# A minibinder against DNA damage-inducible protein I, side chain by side chain

Let's begin with a phenylalanine. It sits on a helix of our target, DNA damage-inducible protein I, a greasy ring with acidic neighbours, and an 89-residue minibinder lays its first helix across it.

Here is the target: MFVELIYDKRNFAGLPGARETILNELTKRMQRIFPEAEVRVKPMMTLPAINTDASKHEKELISRTVQEMFEEADMWLTEE

And here is the starting binder: SNFKFKSPEERYLILSSVKLHHDAPFKIAGLEGKSREERKRVLRRMRREFRRVISEVEASKGALSEEAKRGGLEALKVVLRYIEELLAQ

Co-folded model of the target and the binder:
Amino acid sequence: MFVELIYDKRNFAGLPGARETILNELTKRMQRIFPEAEVRVKPMMTLPAINTDASKHEKELISRTVQEMFEEADMWLTEE
Amino acid sequence: SNFKFKSPEERYLILSSVKLHHDAPFKIAGLEGKSREERKRVLRRMRREFRRVISEVEASKGALSEEAKRGGLEALKVVLRYIEELLAQ
């Protein structure tokens, strides 16, 4: 199973390390539901999307996890 | 090492933009099977939220680098245009 998050790099202009930060957080959250998933992130200039070979049911879980991750961005997107 | 926001205003503007932008595709996908009236209600609320944050970013002075302000506005406006297209259907 692979999970690739396409995210809009324009939201992170001027924030060095955003790709690595997003990858680390997404990997952590994916390991809890799919321990063997290969996780990727792809910065583009487009709407966010999820590319995956997961089933429809599994993709629903992945989508909910990504949504929760960004709703909690204030917890992981900043240096503490 | 991770990045650090330069000010509370930068933090607010960037986090608001990131949350709105990355939530929008899932909110729009969640409209499948809803009534026309419910779809329009949700889309109008999203339109108001995007317009508000765009206005706040445009009005900001020095909180964002020129690159961050331009990039953030481009991303938000792409989504706003998509929402307006959906409302026109």
């Amino acid at each position: 199973m692979f999970v690739e998050l396409i995210y809009d790099k324009r939201n992170f202009a001027g924030l060095p390390g955003a790709r690595e930060t997003i990858l680390n957080e997404l990997t952590k959250r994916m390991q809890r539901i799919f321990p063997e998933a290969e996780v990727r992130v792809k910065p583009m200039m487009t709407l966010p999307a999820i590319n995956t070979d997961a089933s429809k049911h599994e993709k629903e879980l992945i989508s909910r996890t990504v949504q929760e991750m960004f709703e909690e961005a204030d917890m992981w997107l900043t240096e503490e | 090492s991770n990045f650090k926001f330069k000010s509370p205003e930068e933090r607010y503007l960037i986090l608001s933009s990131v949350k709105l932008h990355h939530d929008a595709p899932f909110k729009i996908a969640g409209l499948e099977g809803k009534s026309r009236e419910e779809r329009k209600r949700v889309l109008r609320r999203m339109r108001r939220e995007f317009r508000r944050v765009i206005s706040e970013v445009e009005a900001s002075k020095g909180a964002l680098s020129e690159e961050a302000k331009r990039g953030g506005l481009e991303a938000l406006k792409v989504v706003l245009r998509y929402i307006e297209e959906l409302l026109a259907q």

That ring is the target's Phe70. Each mutant we look at edits the incumbent, meaning the best binder so far. Every structure and every effect on binding here comes from computation, and none is measured.

## The contact faces of helices 1 and 3

In the Phe26Ile mutant, the predicted interaction with the target is weakened. On binder helix 1, Phe26 rests against target Ile50, Ser63, Val66 and Gln67. Isoleucine reaches only Gln67, and binder Asp23 loses its hydrogen bond to that residue. The shorter, branched side chain probably cannot cover this largely nonpolar patch.

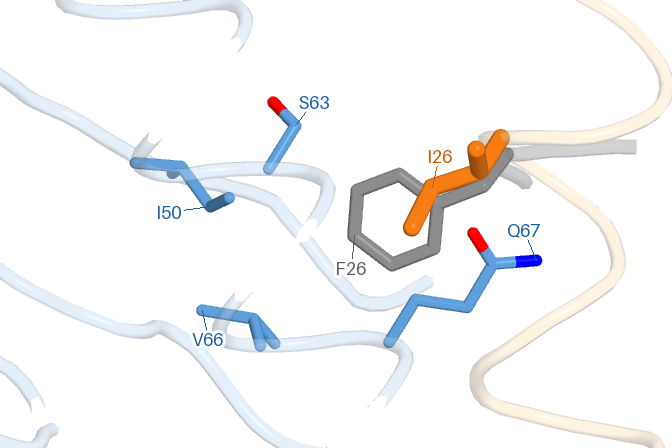
Phe26Ile, with the old side chain in gray, the new one in orange, and target Ile50, Ser63, Val66 and Gln67 in blue. Each close-up shows one of several predicted models, with close polar atoms joined by dashes; the text goes by what most predictions agree on, which may be fewer bonds.

Modelled binding after Ala75Trp is worse than the incumbent's. This helix 3 alanine just grazes target Asp8, Arg10 and Asn11. Tryptophan leans on Arg10, but binder His21 loses its hydrogen bond to target Asp8, and binder Phe26 leaves target Ser63. Bulk here seems to disturb the seating of helix 1.

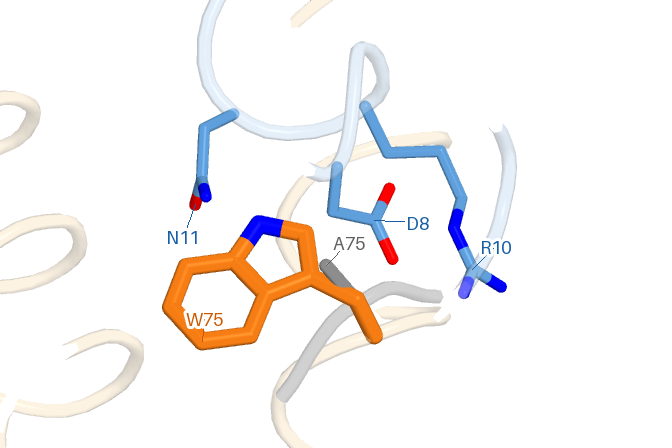
Ala75Trp beside target Asp8, Arg10 and Asn11.

What Gly72Glu does to predicted binding is reduce it sharply. The glycine, also on helix 3, brushes target Arg10, and with glutamate the binder cannot be placed reliably. You might expect an acid to suit an arginine, but there may be no room for it.

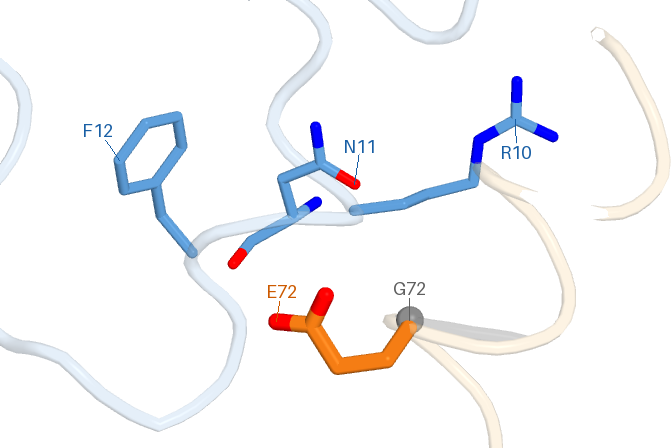
Gly72Glu laid onto the incumbent's pose, with target Arg10, Asn11 and Phe12.

In the calculations, Val18Gly+Phe26Tyr appears to compromise binding severely. Binder Val18, on helix 1, normally touches target Phe12 and Phe70. Glycine removes that side chain and favors helices less, while tyrosine brings a hydroxyl to the patch around target Ile50 and Val66. No dependable complex emerges, and this pair cannot tell us how the blame divides.

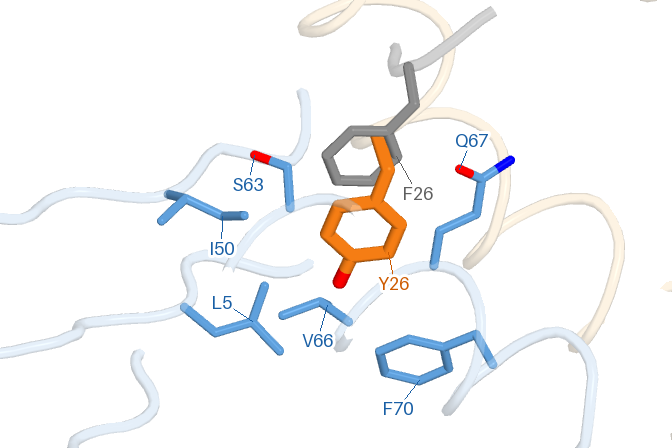
The Phe26Tyr edit among target Leu5, Ile50, Ser63, Val66, Gln67 and Phe70.

Should His21Lys be adopted, we expect the target to be held far more weakly. This helix 1 histidine hydrogen-bonds to target Asp8 and nestles against Asn11 and Pro48. With lysine, the binding arrangement is uncertain. Perhaps a long, charged chain fits poorly where the compact ring sits.

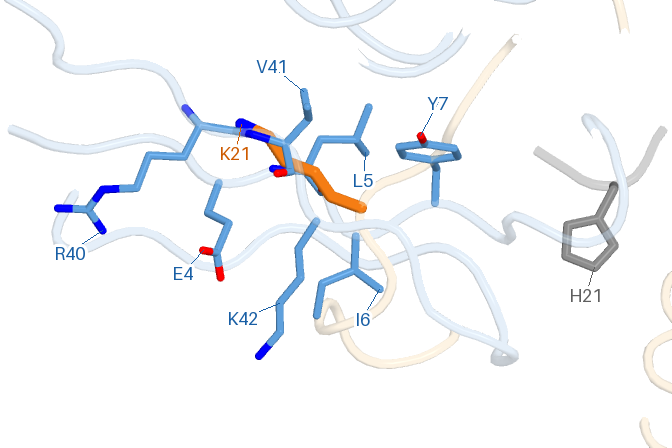
His21Lys superimposed on the incumbent's pose, with target Glu4 through Tyr7 and Arg40 through Lys42.

In the Val78Glu mutant, the computed interaction is strengthened. Valine on helix 3 hardly reaches target Arg10, whereas glutamate forms a salt bridge with it. Binder Glu74 also turns its simple contact with that arginine into a salt bridge, so charge pairing is the likely reason. This mutant becomes the incumbent.

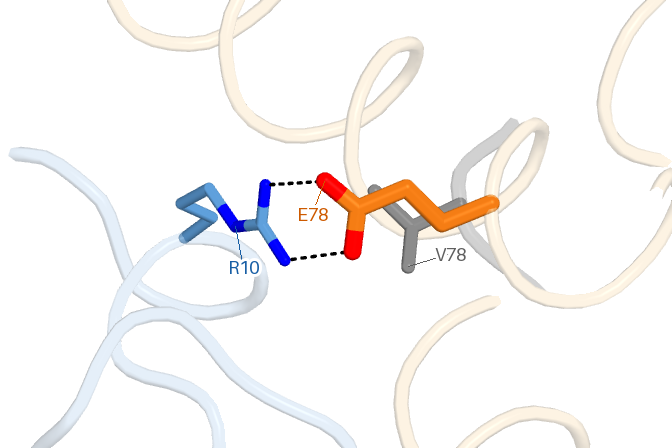
Val78Glu next to target Arg10.

## The helix 1 core and its surroundings

Predicted binding after Lys19Arg+Lys77Glu is on par with the incumbent's. On helix 1, Lys19 touches target Ala73 and forms a salt bridge with Asp74, while arginine only skims target Phe70 and Glu71. Position 77, on helix 3, makes no lasting contact either way. That salt bridge looks dispensable here, and neither edit is kept.

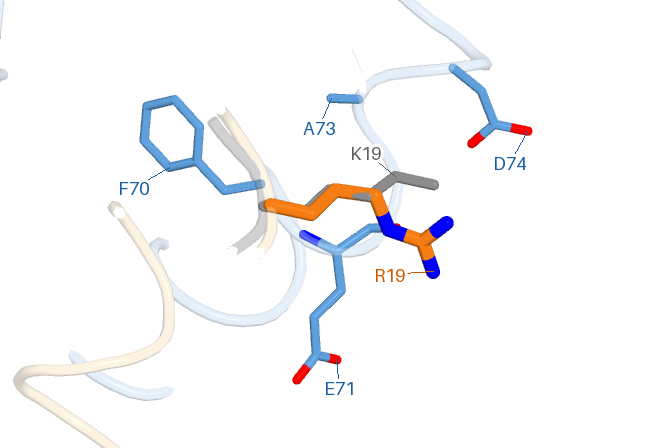
The Lys19Arg edit with target Phe70, Glu71, Ala73 and Asp74.

What Lys4His+Ala75Tyr does to modelled binding is cut it substantially. In the binder's opening loop, position 4 shifts from target Glu79 to Glu80. The tyrosine presses on target Asp8, Arg10 and Asn11, and binder His21 again loses its hydrogen bond to Asp8. The echo of Ala75Trp suggests crowding, though the loop edit may contribute.

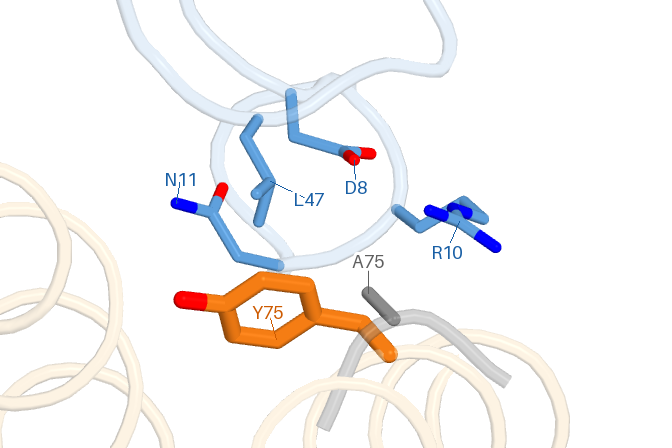
The Ala75Tyr edit with target Asp8, Arg10, Asn11 and Leu47.

By prediction, Val18Gly alone appears to compromise binding badly. In this incumbent the valine sits against target Asn11, Phe12 and Phe70, and without it we get no trustworthy placement. So this edit is enough for a large loss, plausibly through an emptied hydrophobic contact and a looser helix.

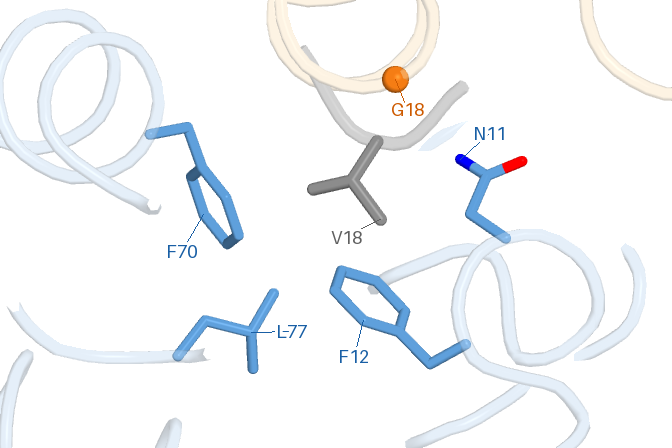
Val18Gly with target Asn11, Phe12, Phe70 and Leu77.

Should Phe5Tyr+Leu15Met be adopted, the target is predicted to be held more weakly. On helix 1, methionine keeps leucine's contacts with target Ala73, Asp74 and Leu77. In the loop, however, tyrosine gives up phenylalanine's hold on target Leu15 and Leu77, and binder Phe3 also leaves Leu77. That points toward the loop, but neither edit is tested alone.

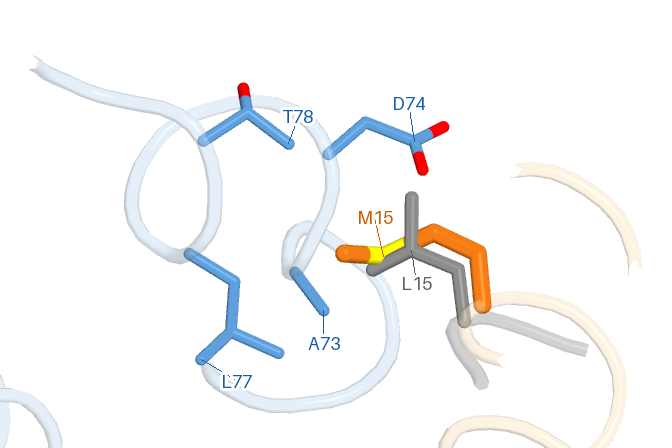
The binder's Leu15Met edit facing target Ala73, Asp74, Leu77 and Thr78.

In the Ala75Asp mutant, the modelled interaction is greatly weakened. The incumbent's alanine lies against target Arg10, and with aspartate the binder finds no convincing position. Repulsion from nearby target Asp8 is one possibility. Together with the aromatic edits, this suggests a spot for something small and uncharged.

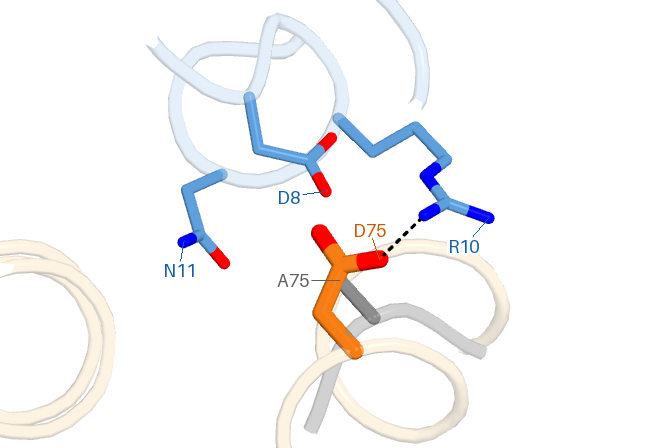
Ala75Asp near target Asp8, Arg10 and Asn11.

Computed binding after Pro25Ile is worse than the incumbent's. Both residues touch target Leu47 and Pro48 from helix 1, so the local contacts don't explain it. Farther away, hydrogen bonds disappear from binder Asn2 to target Glu20 and from binder Arg11 to the backbone of target Asp74. Proline may help by shaping the helix.

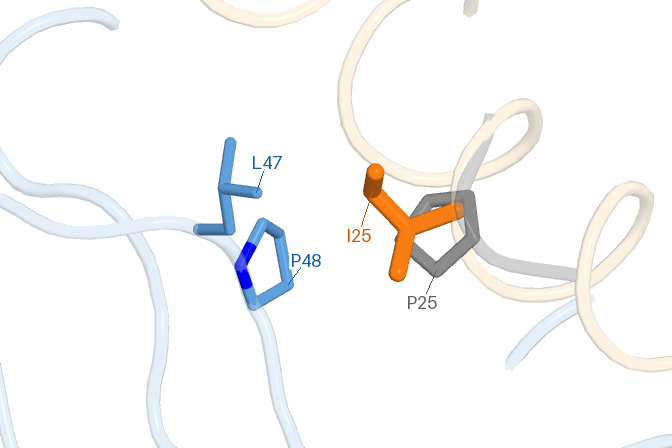
Pro25Ile against target Leu47 and Pro48.

What Lys4Asn+Lys19Ile does to expected binding is reduce it steeply. Binder Lys4 touches target Glu79, and binder Lys19 pairs with target Asp74. With both replaced, no reliable complex is found. Removing two positive charges beside an acidic surface could be responsible, although we have seen that the salt bridge itself can go without a net cost.

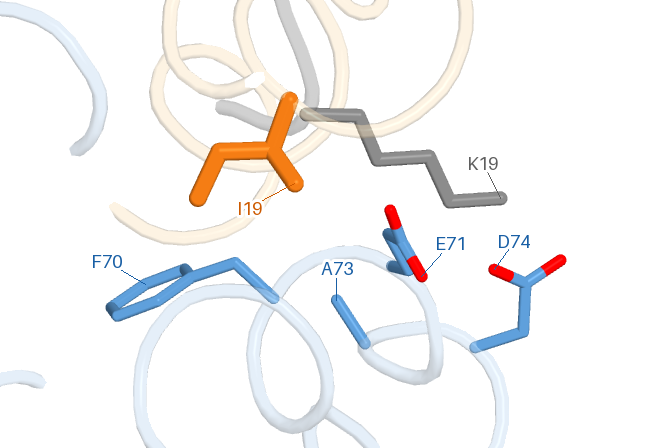
The Lys19Ile edit laid onto the incumbent's pose, with target Phe70, Glu71, Ala73 and Asp74.

In the models, Val18Asn appears to compromise binding. Asparagine stays against target Asn11 and Phe12 and even hydrogen-bonds to the Asn11 backbone, but it loses Phe70. Binder Lys19 also loses its salt bridge to target Asp74. As with glycine, the likely lesson is that these aromatic rings prefer a nonpolar partner.

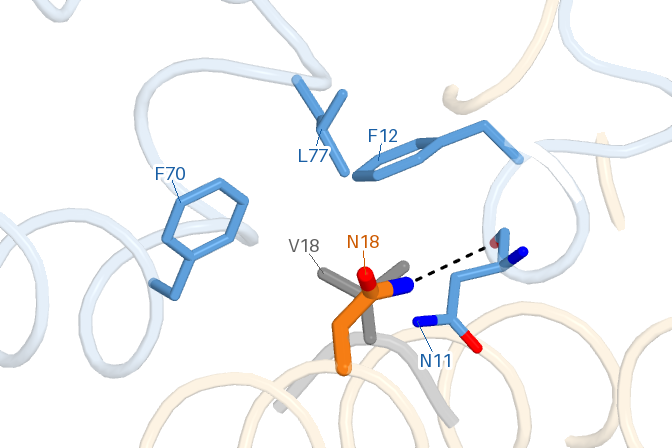
Val18Asn with target Asn11, Phe12, Phe70 and Leu77.

Should Asp23Val+Lys27Ala be adopted, we expect the target to be held far more tightly. On helix 1, Asp23 hydrogen-bonds to target Gln67 but sits near the like charge of Glu71. Valine instead lies against target Gln67, Phe70 and Glu71. A turn along, Lys27 has no stable contact, and alanine only grazes target Gln67. Binder Phe26 also gains target Pro48 and Ala49 while leaving Ser63. Trading repulsion for nonpolar contact is an attractive explanation, but the credit belongs to the pair, and both edits join the incumbent.

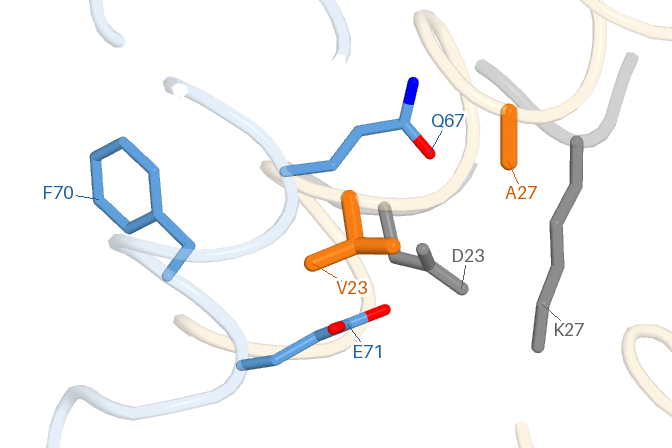
Asp23Val+Lys27Ala alongside target Gln67, Phe70 and Glu71.

## Around the target's Leu47, Asp8 and Arg10

In the Val79Ala mutant, the predicted interaction is strengthened. Valine and alanine on helix 3 both make only glancing contact with target Leu47, so the position itself explains little. Elsewhere, binder Tyr82 settles onto Leu47, and binder Val18 reaches target Leu77. A smaller side chain may let the surfaces fit more closely. We carry this edit forward.

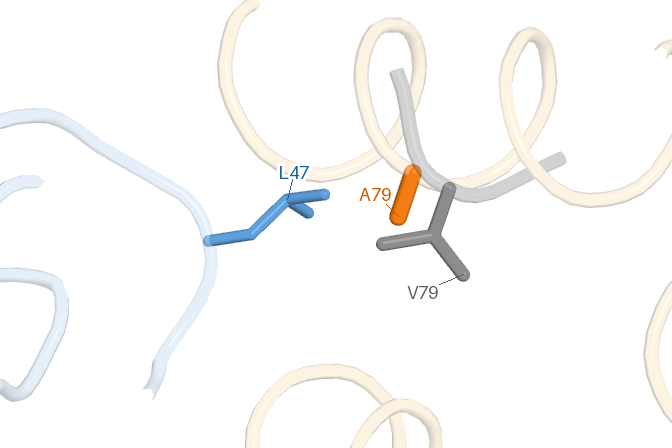
Val79Ala beside target Leu47.

Modelled binding after His21Thr+His22Gln is level with the incumbent's. On helix 1, threonine keeps target Asn11 but loses Pro48 and the hydrogen bond to Asp8. Glutamine drops target Tyr7, preserves the bond to the Asp8 backbone and the contacts with Pro48 and Phe70, and adds a hydrogen bond to Asn11. Binder Gly72 also gains a backbone hydrogen bond with target Arg10. Gains may offset losses, and the histidines stay.

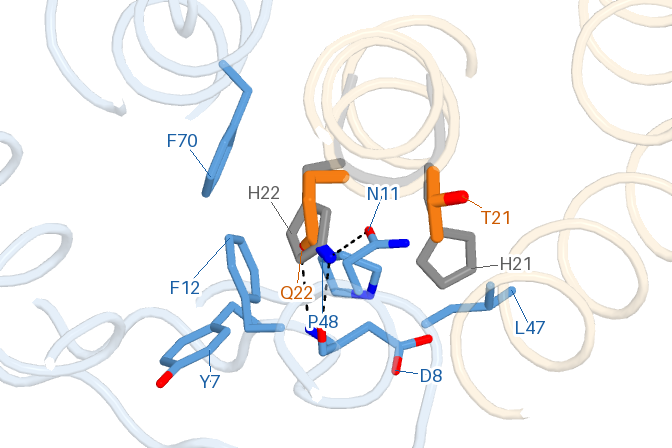
His21Thr+His22Gln among target Tyr7, Asp8, Asn11, Phe12, Leu47, Pro48 and Phe70.

What Gly71Glu does to computed binding is essentially nothing. This helix 3 glycine scarcely meets target Arg10, and glutamate rests against it without forming a salt bridge. There seems to be more room here than at binder position 72, but the edit is not kept.

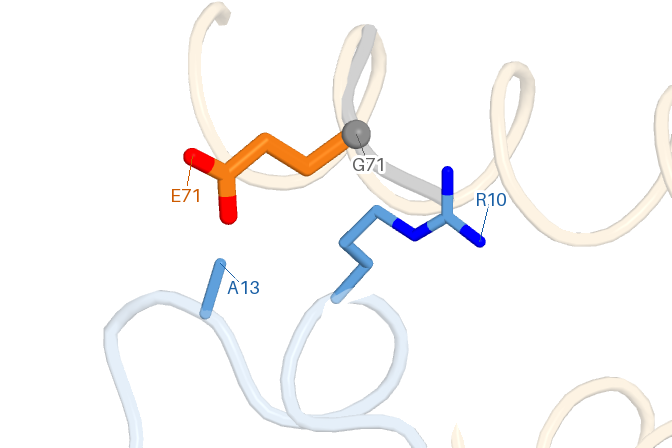
Gly71Glu with target Arg10 and Ala13.

By prediction, Glu78Asp appears to be neutral. The shorter acid retains the salt bridge to target Arg10 and avoids glutamate's close approach to target Asp8, while binder Phe5 loses a backbone hydrogen bond to target Glu79. Either acid seems to serve, and the incumbent stands.

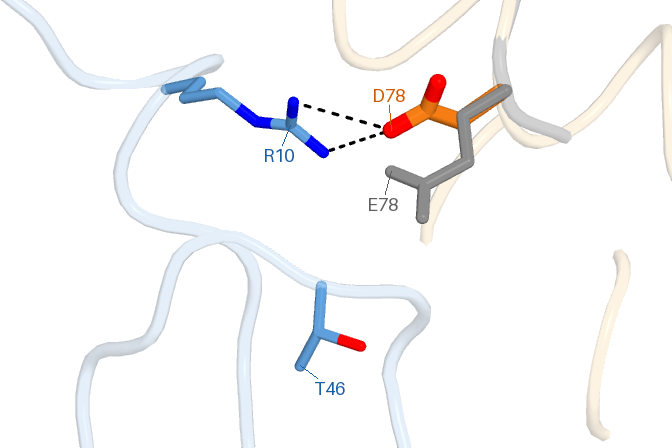
Glu78Asp with target Arg10 and Thr46.

## The whole interface

The best design overall carries Asp23Val+Lys27Ala+Val78Glu+Val79Ala. Its predicted binding is far better than the starting binder's, and its interface is modelled with confidence.

Here is its sequence: SNFKFKSPEERYLILSSVKLHHVAPFAIAGLEGKSREERKRVLRRMRREFRRVISEVEASKGALSEEAKRGGLEALKEALRYIEELLAQ

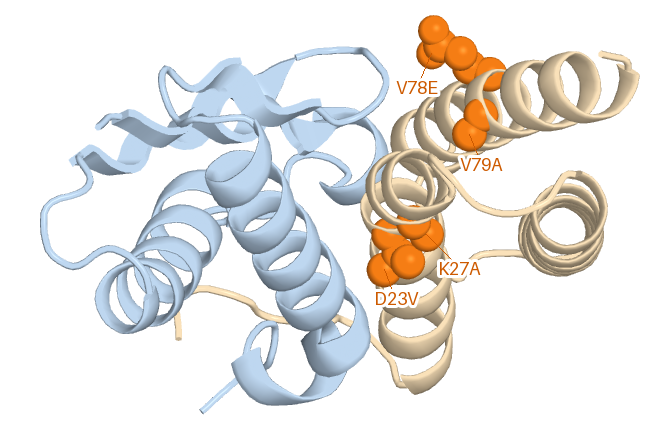
The whole final complex, with the target in pale blue, the binder in pale orange, and side chains that differ from the start as orange spheres.

So what does this target want? The predictions favor a nonpolar face on binder helix 1: valine at 18 against target Phe12 and Phe70, proline at 25 against target Pro48, and phenylalanine at 26 reaching target Ile50 and Val66. They favor valine over an acid at binder position 23, near target Glu71, at least together with alanine at 27. The binder's loop phenylalanines and its Leu15 extend that face, though their separate contributions are untested. At binder positions 21 and 22, either two histidines or threonine with glutamine suit target Asp8 and Asn11.

On helix 3, the predictions favor an acid at 78 to pair with target Arg10, and small residues nearby: glycine at 72 and alanine at 75 and 79. They argue against acids at binder positions 72 and 75, aromatic bulk at 75, lysine at 21, glycine or asparagine at 18, and stripping the positive charges from 4 and 19 together.